# Designing a minibinder against an MmcQ/YjbR family DNA-binding protein

The surface this binder covers is a patch of strands and loops, with a helix at its edge, where aromatic side chains lie among charged ones. It belongs to an MmcQ/YjbR family DNA-binding protein from Actinomycetes. All structures and binding outcomes here are computed rather than measured.

Target sequence: MSTWGDVERIALRLAGARRGSAPDGAPTVVVGRHPFARLRLGDEGREAVQFWSLDLDAGSALAAEHDVFFRVDTFAVKASVWAWLDRLDEQELAEILTDSWRARRGVR

Starting binder, 74 residues: SAEHFSPEDLVYEMQADIVEVFLAQGRADRPVDEIVDAVLDEVAANPRLGDELRRHYPKHRRALRDWLKQYLAN

Predicted structure:
């Protein structure tokens, strides 16, 4: 349904949003210096977006839907959640990105 | 789930997460190499990702250091 191109189109319209960087060069959108959307590639190049929820509880509630939303618990100190982009429509994507942007601008 | 992502990609993600923790704690007011070493120590201790880091240590250290210099300058 959605792609990374859709993420960029929607996310870069949010106030203060700009392209950022990641250690591996993964495409990233930031507000201030805080990432709020980052591309992750799964098996066969399947696109996921990494985004941030307001807190750990909100992130855990989203990840309870293990088919679309999930956590990658490599160092679980922040409320980031991953979602398969092909399972999201544009309205869902816009809501996720706006909420992530709001959460991340708050840590300025 | 994590099973769909390479250990290499997860090392990069963990590095970025730890850097953000250090910034939030005010621990980024030190030489870049000290921050790099501290981040890599955390990754090395991870039971799932430590082997990937050790197997490709020069690559991971260089990538983190180069990225961190740019990240902190912005």
């Amino acid at each position: 349904m959605s792609t990374w191109g859709d993420v960029e189109r929607i996310a870069l319209r949010l106030a203060g949003a700009r392209r950022g960087s990641a250690p591996d060069g993964a495409p990233t959108v930031v507000v201030g210096r805080h990432p709020f959307a980052r591309l992750r590639l799964g098996d066969e190049g399947r696109e996921a977006v990494q985004f941030w929820s307001l807190d750990l509880d909100a992130g855990s509630a989203l990840a309870a839907e293990h088919d679309v939303f999930f956590r990658v618990d490599t160092f679980a100190v922040k409320a980031s959640v991953w979602a398969w982009l092909d399972r999201l429509d544009e309205q869902e994507l816009a809501e996720i990105l706006t909420d992530s942007w709001r959460a991340r601008r708050g840590v300025r | 789930s994590a099973e769909h992502f390479s250990p290499e990609d997860l090392v990069y993600e963990m590095q970025a997460d730890i850097v953000e923790v250090f910034l939030a704690q005010g621990r980024a007011d030190r030489p870049v190499d000290e921050i790099v070493d501290a981040v890599l120590d955390e990754v090395a201790a991870n039971p799932r990702l430590g082997d990937e880091l050790r197997r490709h240590y020069p690559k991971h250290r260089r990538a983190l250091r180069d990225w961190l210099k740019q990240y902190l300058a912005n």

Every swap is in the binder. Each variant is built on the current lead and compared with it, and its swaps carry forward only if it takes over as lead.

## 1. I18Q

Problem: Does I18Q improve predicted binding over the starting design?

Solution: Yes, and it becomes the current lead. In binder helix 1, Ile18 rests against target Phe75, whereas the polar Gln18 has no lasting partner. Losing that contact does not explain the gain.

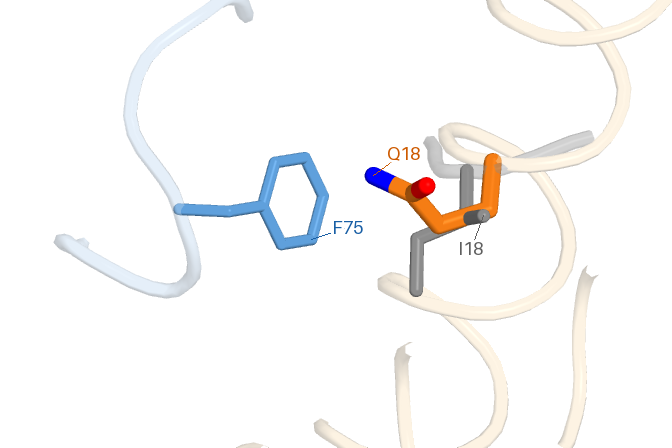
I18Q beside target Phe75, with the old side chain gray, the new one orange and target residues blue. Only one of the repeated predictions is pictured each time, with dashes for its possible hydrogen bonds; the description keeps to bonds found in a majority of the models.

## 2. E13V and L23D

Problem: A colleague expects E13V with L23D to bind more poorly than the current lead. Do the predictions agree?

Solution: Yes, far more poorly. In helix 1, binder Glu13 forms salt bridges with target Arg38 and Arg40 and a hydrogen bond with Gln50, while binder Leu23 grazes target Arg33. The variant cannot be placed reliably on the target, and this pairing cannot separate the swaps' effects.

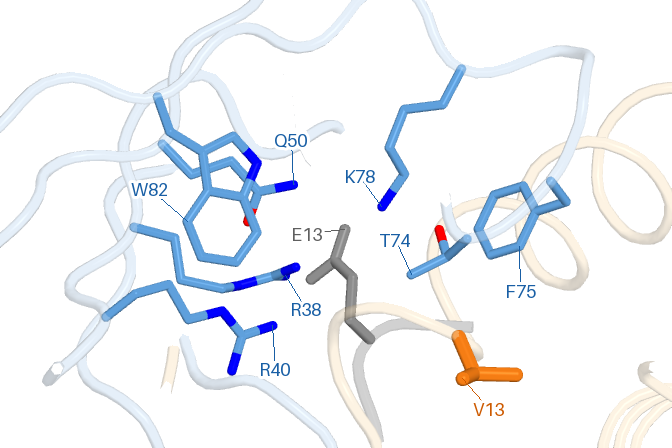
E13V with target Arg38, Arg40, Gln50 and their neighbours.

## 3. E13V

Problem: What does E13V alone do to the modelled strength of the complex?

Solution: It weakens it greatly, leaving no dependable bound arrangement. Valine can neither pair with the target's arginines nor hydrogen-bond to its Gln50, a loss this particular lead seems unable to absorb.

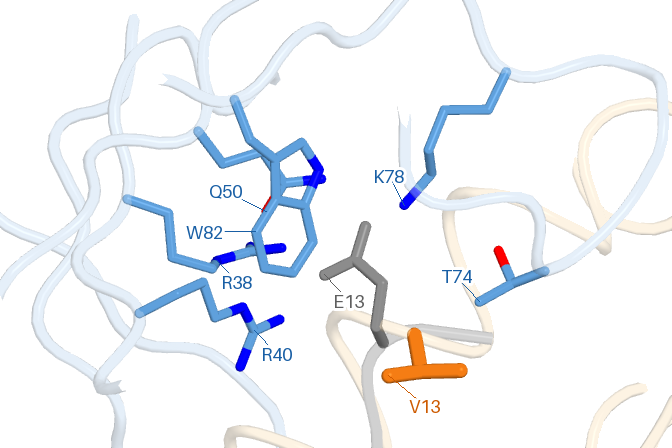
E13V near target Arg38, Arg40, Gln50 and Trp82.

## 4. Q18W and W67L

Problem: Do Q18W and W67L together improve predicted binding?

Solution: No, they bring a large regression, with no clear docking. Binder Gln18 has no stable contact to lose, but Trp67 in helix 4 hydrogen-bonds to the backbone of target Ser21 and lies against Ala22 and Pro23. Leucine's side chain cannot make that bond, though the added bulk at binder position 18 may also matter.

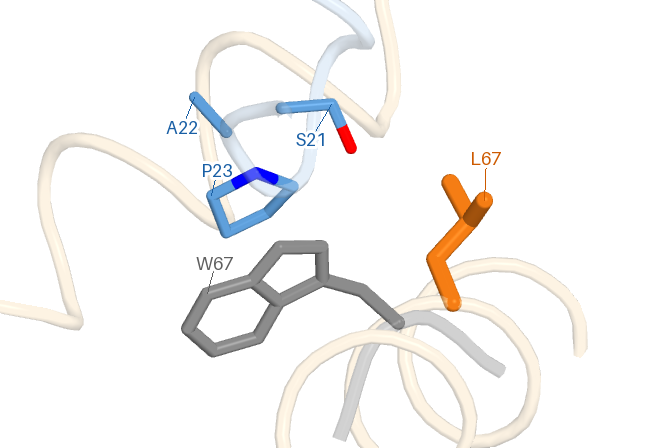
W67L beside target Ser21, Ala22 and Pro23.

## 5. D17Y and Y71W

Problem: My colleague thinks D17Y with Y71W binds more tightly than the current lead. Is that the prediction?

Solution: No, it is predicted to bind far more weakly, in an uncertain orientation. Binder Asp17, in helix 1, touches target Phe75 and Lys78. Binder Tyr71, in helix 4, lies against target Arg33 and hydrogen-bonds to its backbone. Either larger side chain could crowd the interface.

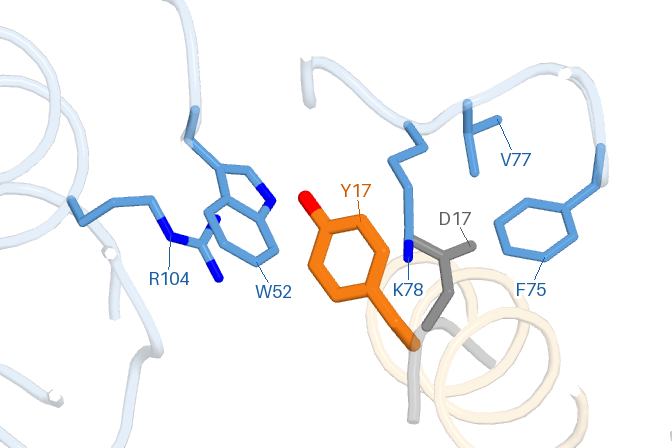
D17Y among target Trp52, Phe75, Val77, Lys78 and Arg104.

## 6. E13V and Q15K

Problem: What do E13V and Q15K do to the computed strength of the complex?

Solution: They weaken it sharply, and no trustworthy pose emerges. The binder again gives up its Glu13 salt bridges. Lysine in place of its Gln15, a helix 1 residue that only brushes target Pro23, offers no rescue.

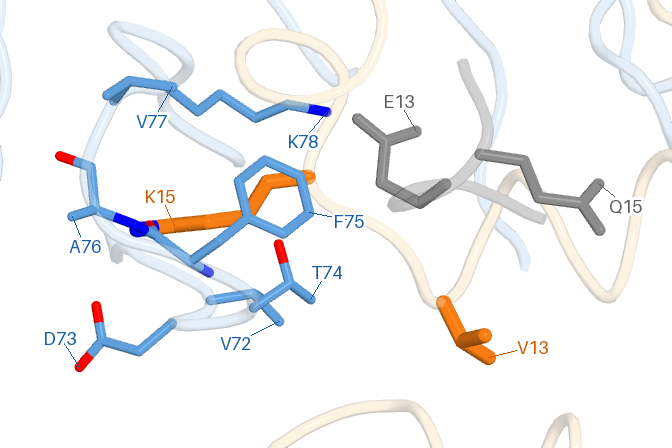
E13V and Q15K with the target stretch from Val72 to Lys78.

## 7. E13V and A28L

Problem: Is E13V with A28L an improvement in predicted binding?

Solution: Yes, and both swaps enter the current lead. Binder Val13 trades glutamate's polar bonds for packing against target Arg40 and Trp82. In a binder loop, Ala28 skims target Arg33, while Leu28 holds no steady contact. Binder Tyr71 also loses its hydrogen bond to that arginine. Since E13V alone fares badly, A28L makes the difference here, although the contacts do not show how.

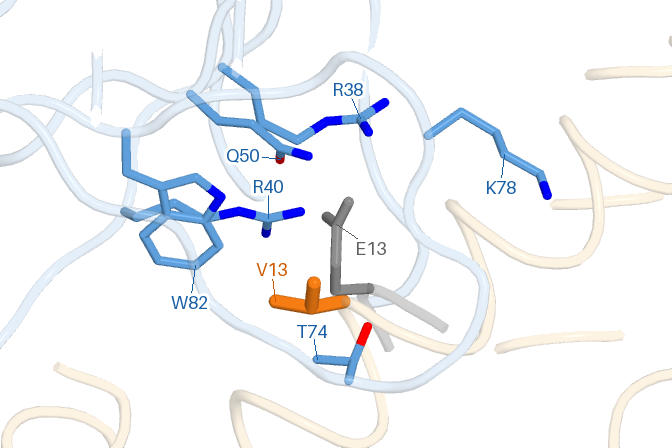
E13V amid target Arg38, Arg40, Gln50, Thr74 and Trp82.

## 8. L23D

Problem: Is L23D predicted to bind more poorly than the current lead, as my colleague suspects?

Solution: Yes, by a wide margin, and its placement becomes unreliable. Binder Leu23 lightly touches target Arg33, His34 and Arg108. An acid might seem suited to those neighbours, but aspartate removes nonpolar surface and is a poor helix former, either of which could hurt.

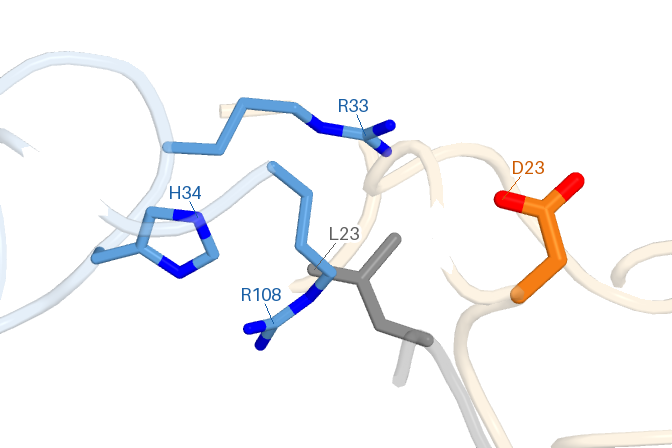
L23D beside target Arg33, His34 and Arg108.

## 9. V13E and L23V

Problem: How do V13E and L23V affect the modelled strength of the complex?

Solution: They weaken it. Binder Glu13 regains its salt bridges to target Arg38 and Arg40 and its hydrogen bond to Gln50. Binder Val23 keeps leucine's faint contacts, and binder Asp17 now meets target Lys78. Restored salt bridges do not guarantee a better design, though neither swap can be blamed alone.

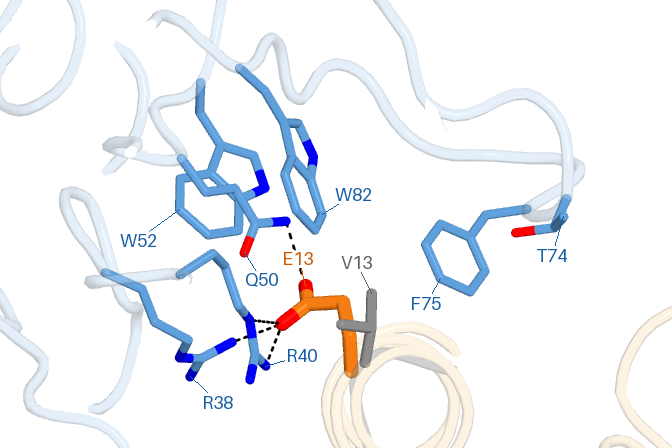
V13E with target Arg38, Arg40, Gln50, Phe75 and Trp82.

## 10. Q18I

Problem: Does Q18I improve predicted binding?

Solution: No, it is about the same, so the current lead keeps Gln18. Binder Ile18 and Val21 both gain contact with target Phe75. Binder Asp17 gains a hydrogen bond to target Thr74 as binder Asn46 loses one, and binder Tyr71 exchanges packing against target Arg33 for a bond to its backbone. These shifts may cancel out. Glutamine's advantage in variant 1 appears to depend on the surrounding sequence.

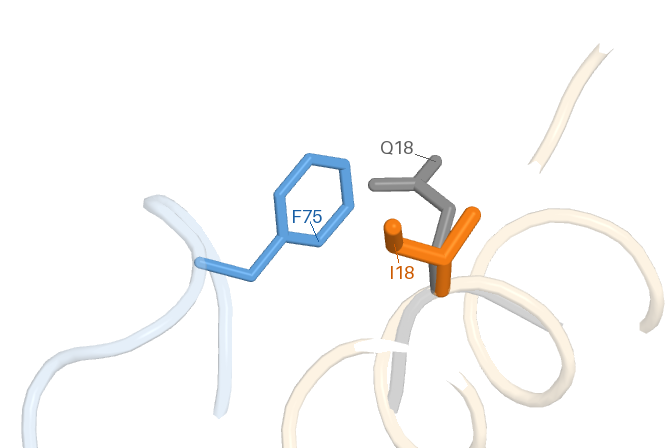
Q18I next to target Phe75.

## 11. H4R

Problem: A colleague expects H4R to bind more strongly than the current lead. What do the predictions say?

Solution: They point to much weaker binding, with no settled pose. His4, in the binder's opening loop, hydrogen-bonds to target Asp43, including backbone to backbone, and rests against Trp84. Arginine could in principle pair with the aspartate, but its long, flexible chain may fit less well than a compact ring.

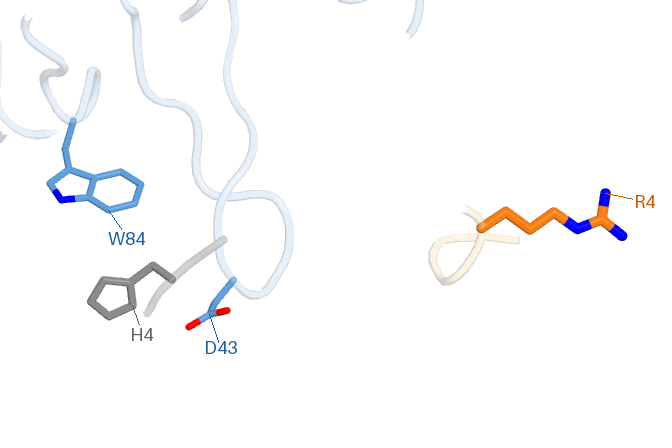
H4R beside target Asp43 and Trp84.

## 12. L10I

Problem: What does L10I do to the predicted strength of the complex?

Solution: It weakens it severely, leaving the binder's position in doubt. Binder Leu10, in helix 1, only skims target Val72 and Thr74, so its contacts hardly explain the drop. Isoleucine branches nearer the backbone and may disturb the helix or its packing.

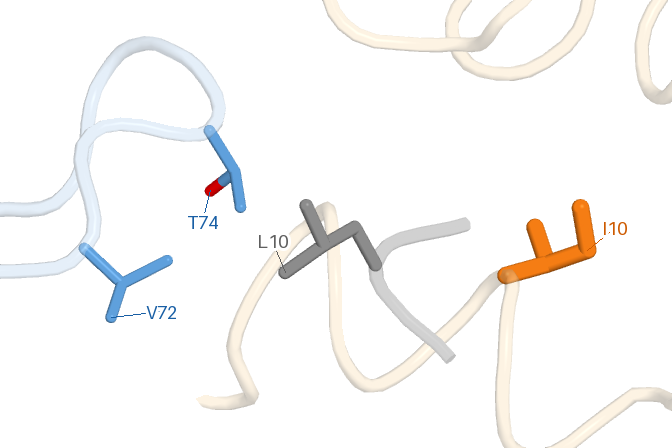
L10I near target Val72 and Thr74.

## 13. W67I

Problem: Is W67I an improvement in computed binding?

Solution: No, it is a large regression, with no convincing complex. This variant isolates binder Trp67. Isoleucine is hydrophobic too, but lacks both the ring NH that bonds to target Ser21 and the flat face that covers Ala22 and Pro23, so greasiness alone seems insufficient.

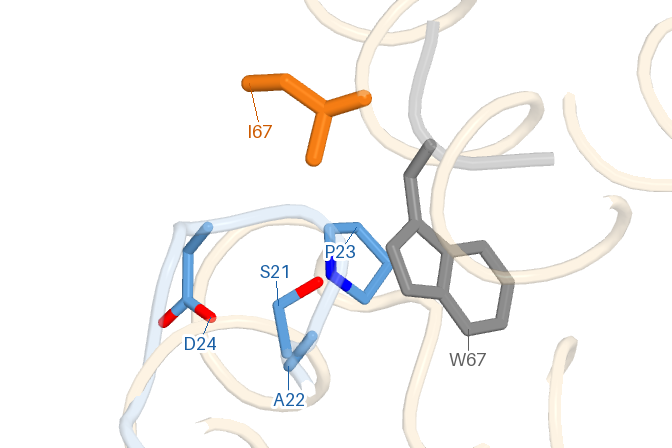
W67I beside target Ser21, Ala22, Pro23 and Asp24.

## 14. H4N

Problem: My colleague thinks H4N binds more poorly than the current lead. Do the predictions bear that out?

Solution: Yes, far more poorly, and it finds no reliable fit. Asparagine can form hydrogen bonds, as histidine does with target Asp43, but has no ring to set against Trp84. Together with H4R, this suggests that histidine's shape matters.

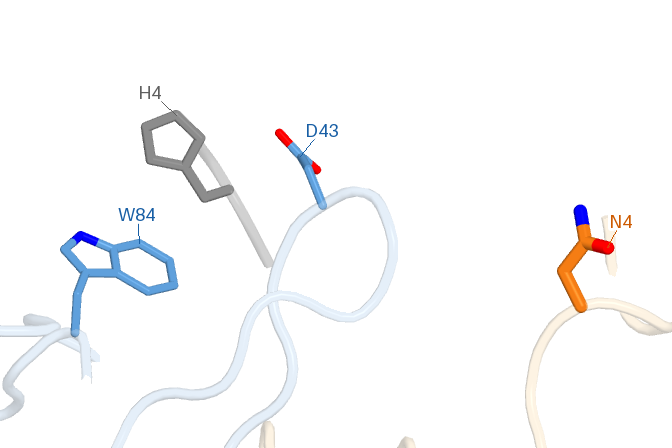
H4N with target Asp43 and Trp84.

## 15. Q18A

Problem: What does Q18A do to the modelled strength of the complex?

Solution: It strengthens it, and Ala18 joins the current lead. Unlike glutamine, alanine nestles against target Phe75, which binder Val21 and Glu42 (helix 2) now also reach. Binder Asp17 gains a hydrogen bond to target Thr74, while binder Asn46 loses one. Isoleucine produces similar shifts without a gain, so alanine's small size may let the ring settle more comfortably.

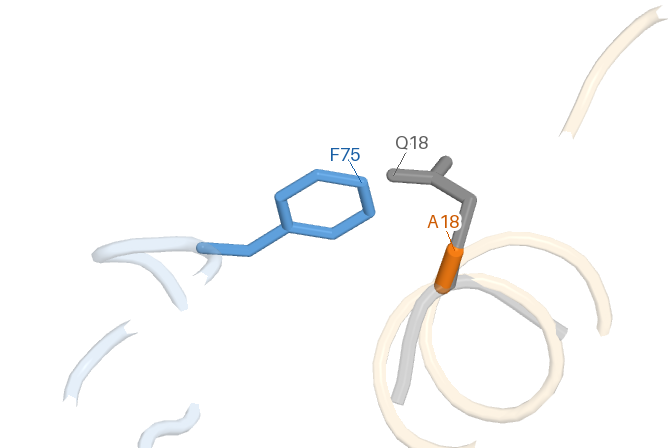
Q18A next to target Phe75.

## 16. A18K and W67S

Problem: Do A18K and W67S improve predicted binding?

Solution: No, it falls steeply, and the docking is unresolved. Lysine puts a long, charged chain where alanine meets target Phe75, and serine removes the ring covering target Ser21 to Pro23. Variant 13 suggests that losing tryptophan could suffice, but the two effects are not separated.

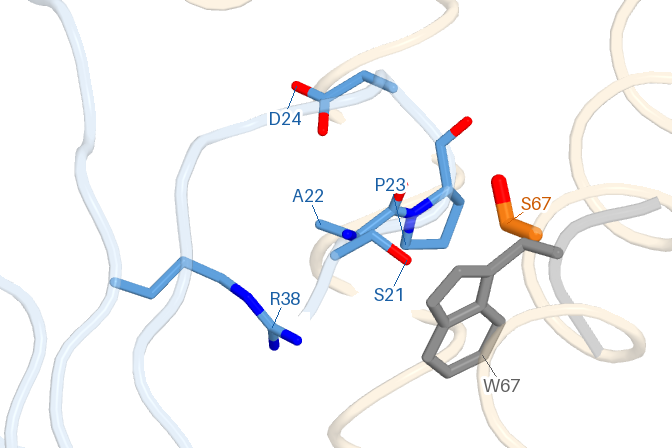
W67S with target Ser21 to Asp24 and Arg38.

## 17. L23D

Problem: With binder Ala18 in place, a colleague expects L23D to tighten binding. Is that predicted?

Solution: No, predicted binding is again far weaker, with no secure placement. Binder Leu23 now sits against target His34, and a short, charged side chain probably cannot replace that packing or support the helix as well.

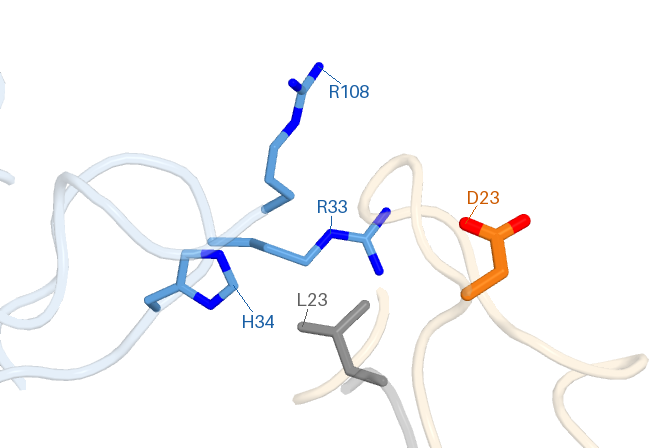
L23D near target Arg33, His34 and Arg108.

## 18. Y12E

Problem: How does Y12E affect the computed strength of the complex?

Solution: It weakens it greatly, leaving no credible pose. Binder Tyr12, in helix 1, lies over target Pro23 and Asp24. Glutamate removes a ring well suited to proline and may be repelled by the aspartate.

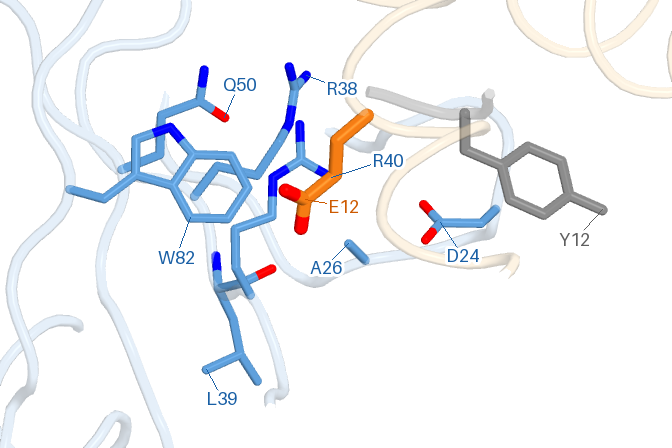
Y12E with target Asp24, Arg38, Arg40 and their neighbours.

## 19. A16V

Problem: Does A16V improve predicted binding?

Solution: No, it is a regression. Binder Ala16, in helix 1, touches target Pro23, and valine reaches Arg38 as well. Binder Leu10 gains packing with target Val72, and binder Glu20 a hydrogen bond to target His34. The added contacts do not explain the decline, though valine may be too bulky here or less suited to the helix.

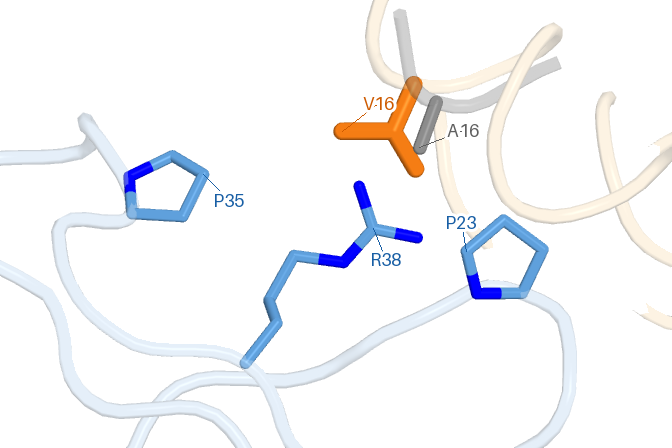
A16V beside target Pro23, Pro35 and Arg38.

## The best design

Variant 15 is best overall, differing from the start by E13V, I18A and A28L. It is predicted to bind far better than the start, and its interface is modelled with confidence.

Final sequence: SAEHFSPEDLVYVMQADAVEVFLAQGRLDRPVDEIVDAVLDEVAANPRLGDELRRHYPKHRRALRDWLKQYLAN

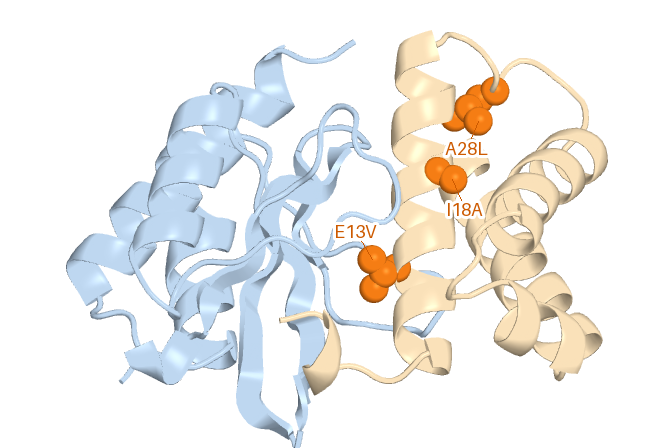
The final complex, with the target pale blue, the binder pale orange and side chains that differ from the start as orange spheres.

## What this target wants from a binder

The predictions favor rings at two sites. Binder Tyr12 and Trp67 cover the target loop around Pro23, with a small Ala16 alongside. Binder His4 engages target Asp43 and Trp84, while binder Phe5, never varied, spreads across target residues including Arg40, Phe70 and Trp82.

Along binder helix 1, they favor a small alanine at 18, facing target Phe75 together with binder Met14 and Val21, and leucine at 10 and 23. Binder Val13 is favored only in the company of Leu28. Among the modelled polar links, binder Asp17 bonds to target Gln50 and Thr74, and binder Glu20 pairs with target Arg104, though neither is tested alone.

The predictions argue against replacing the binder's rings at 4, 12 or 67, placing aspartate at 23, or putting side chains that branch near the backbone at 10 or 16. Extra contacts alone do not ensure stronger predicted binding, so each swap is best judged in the sequence that will carry it.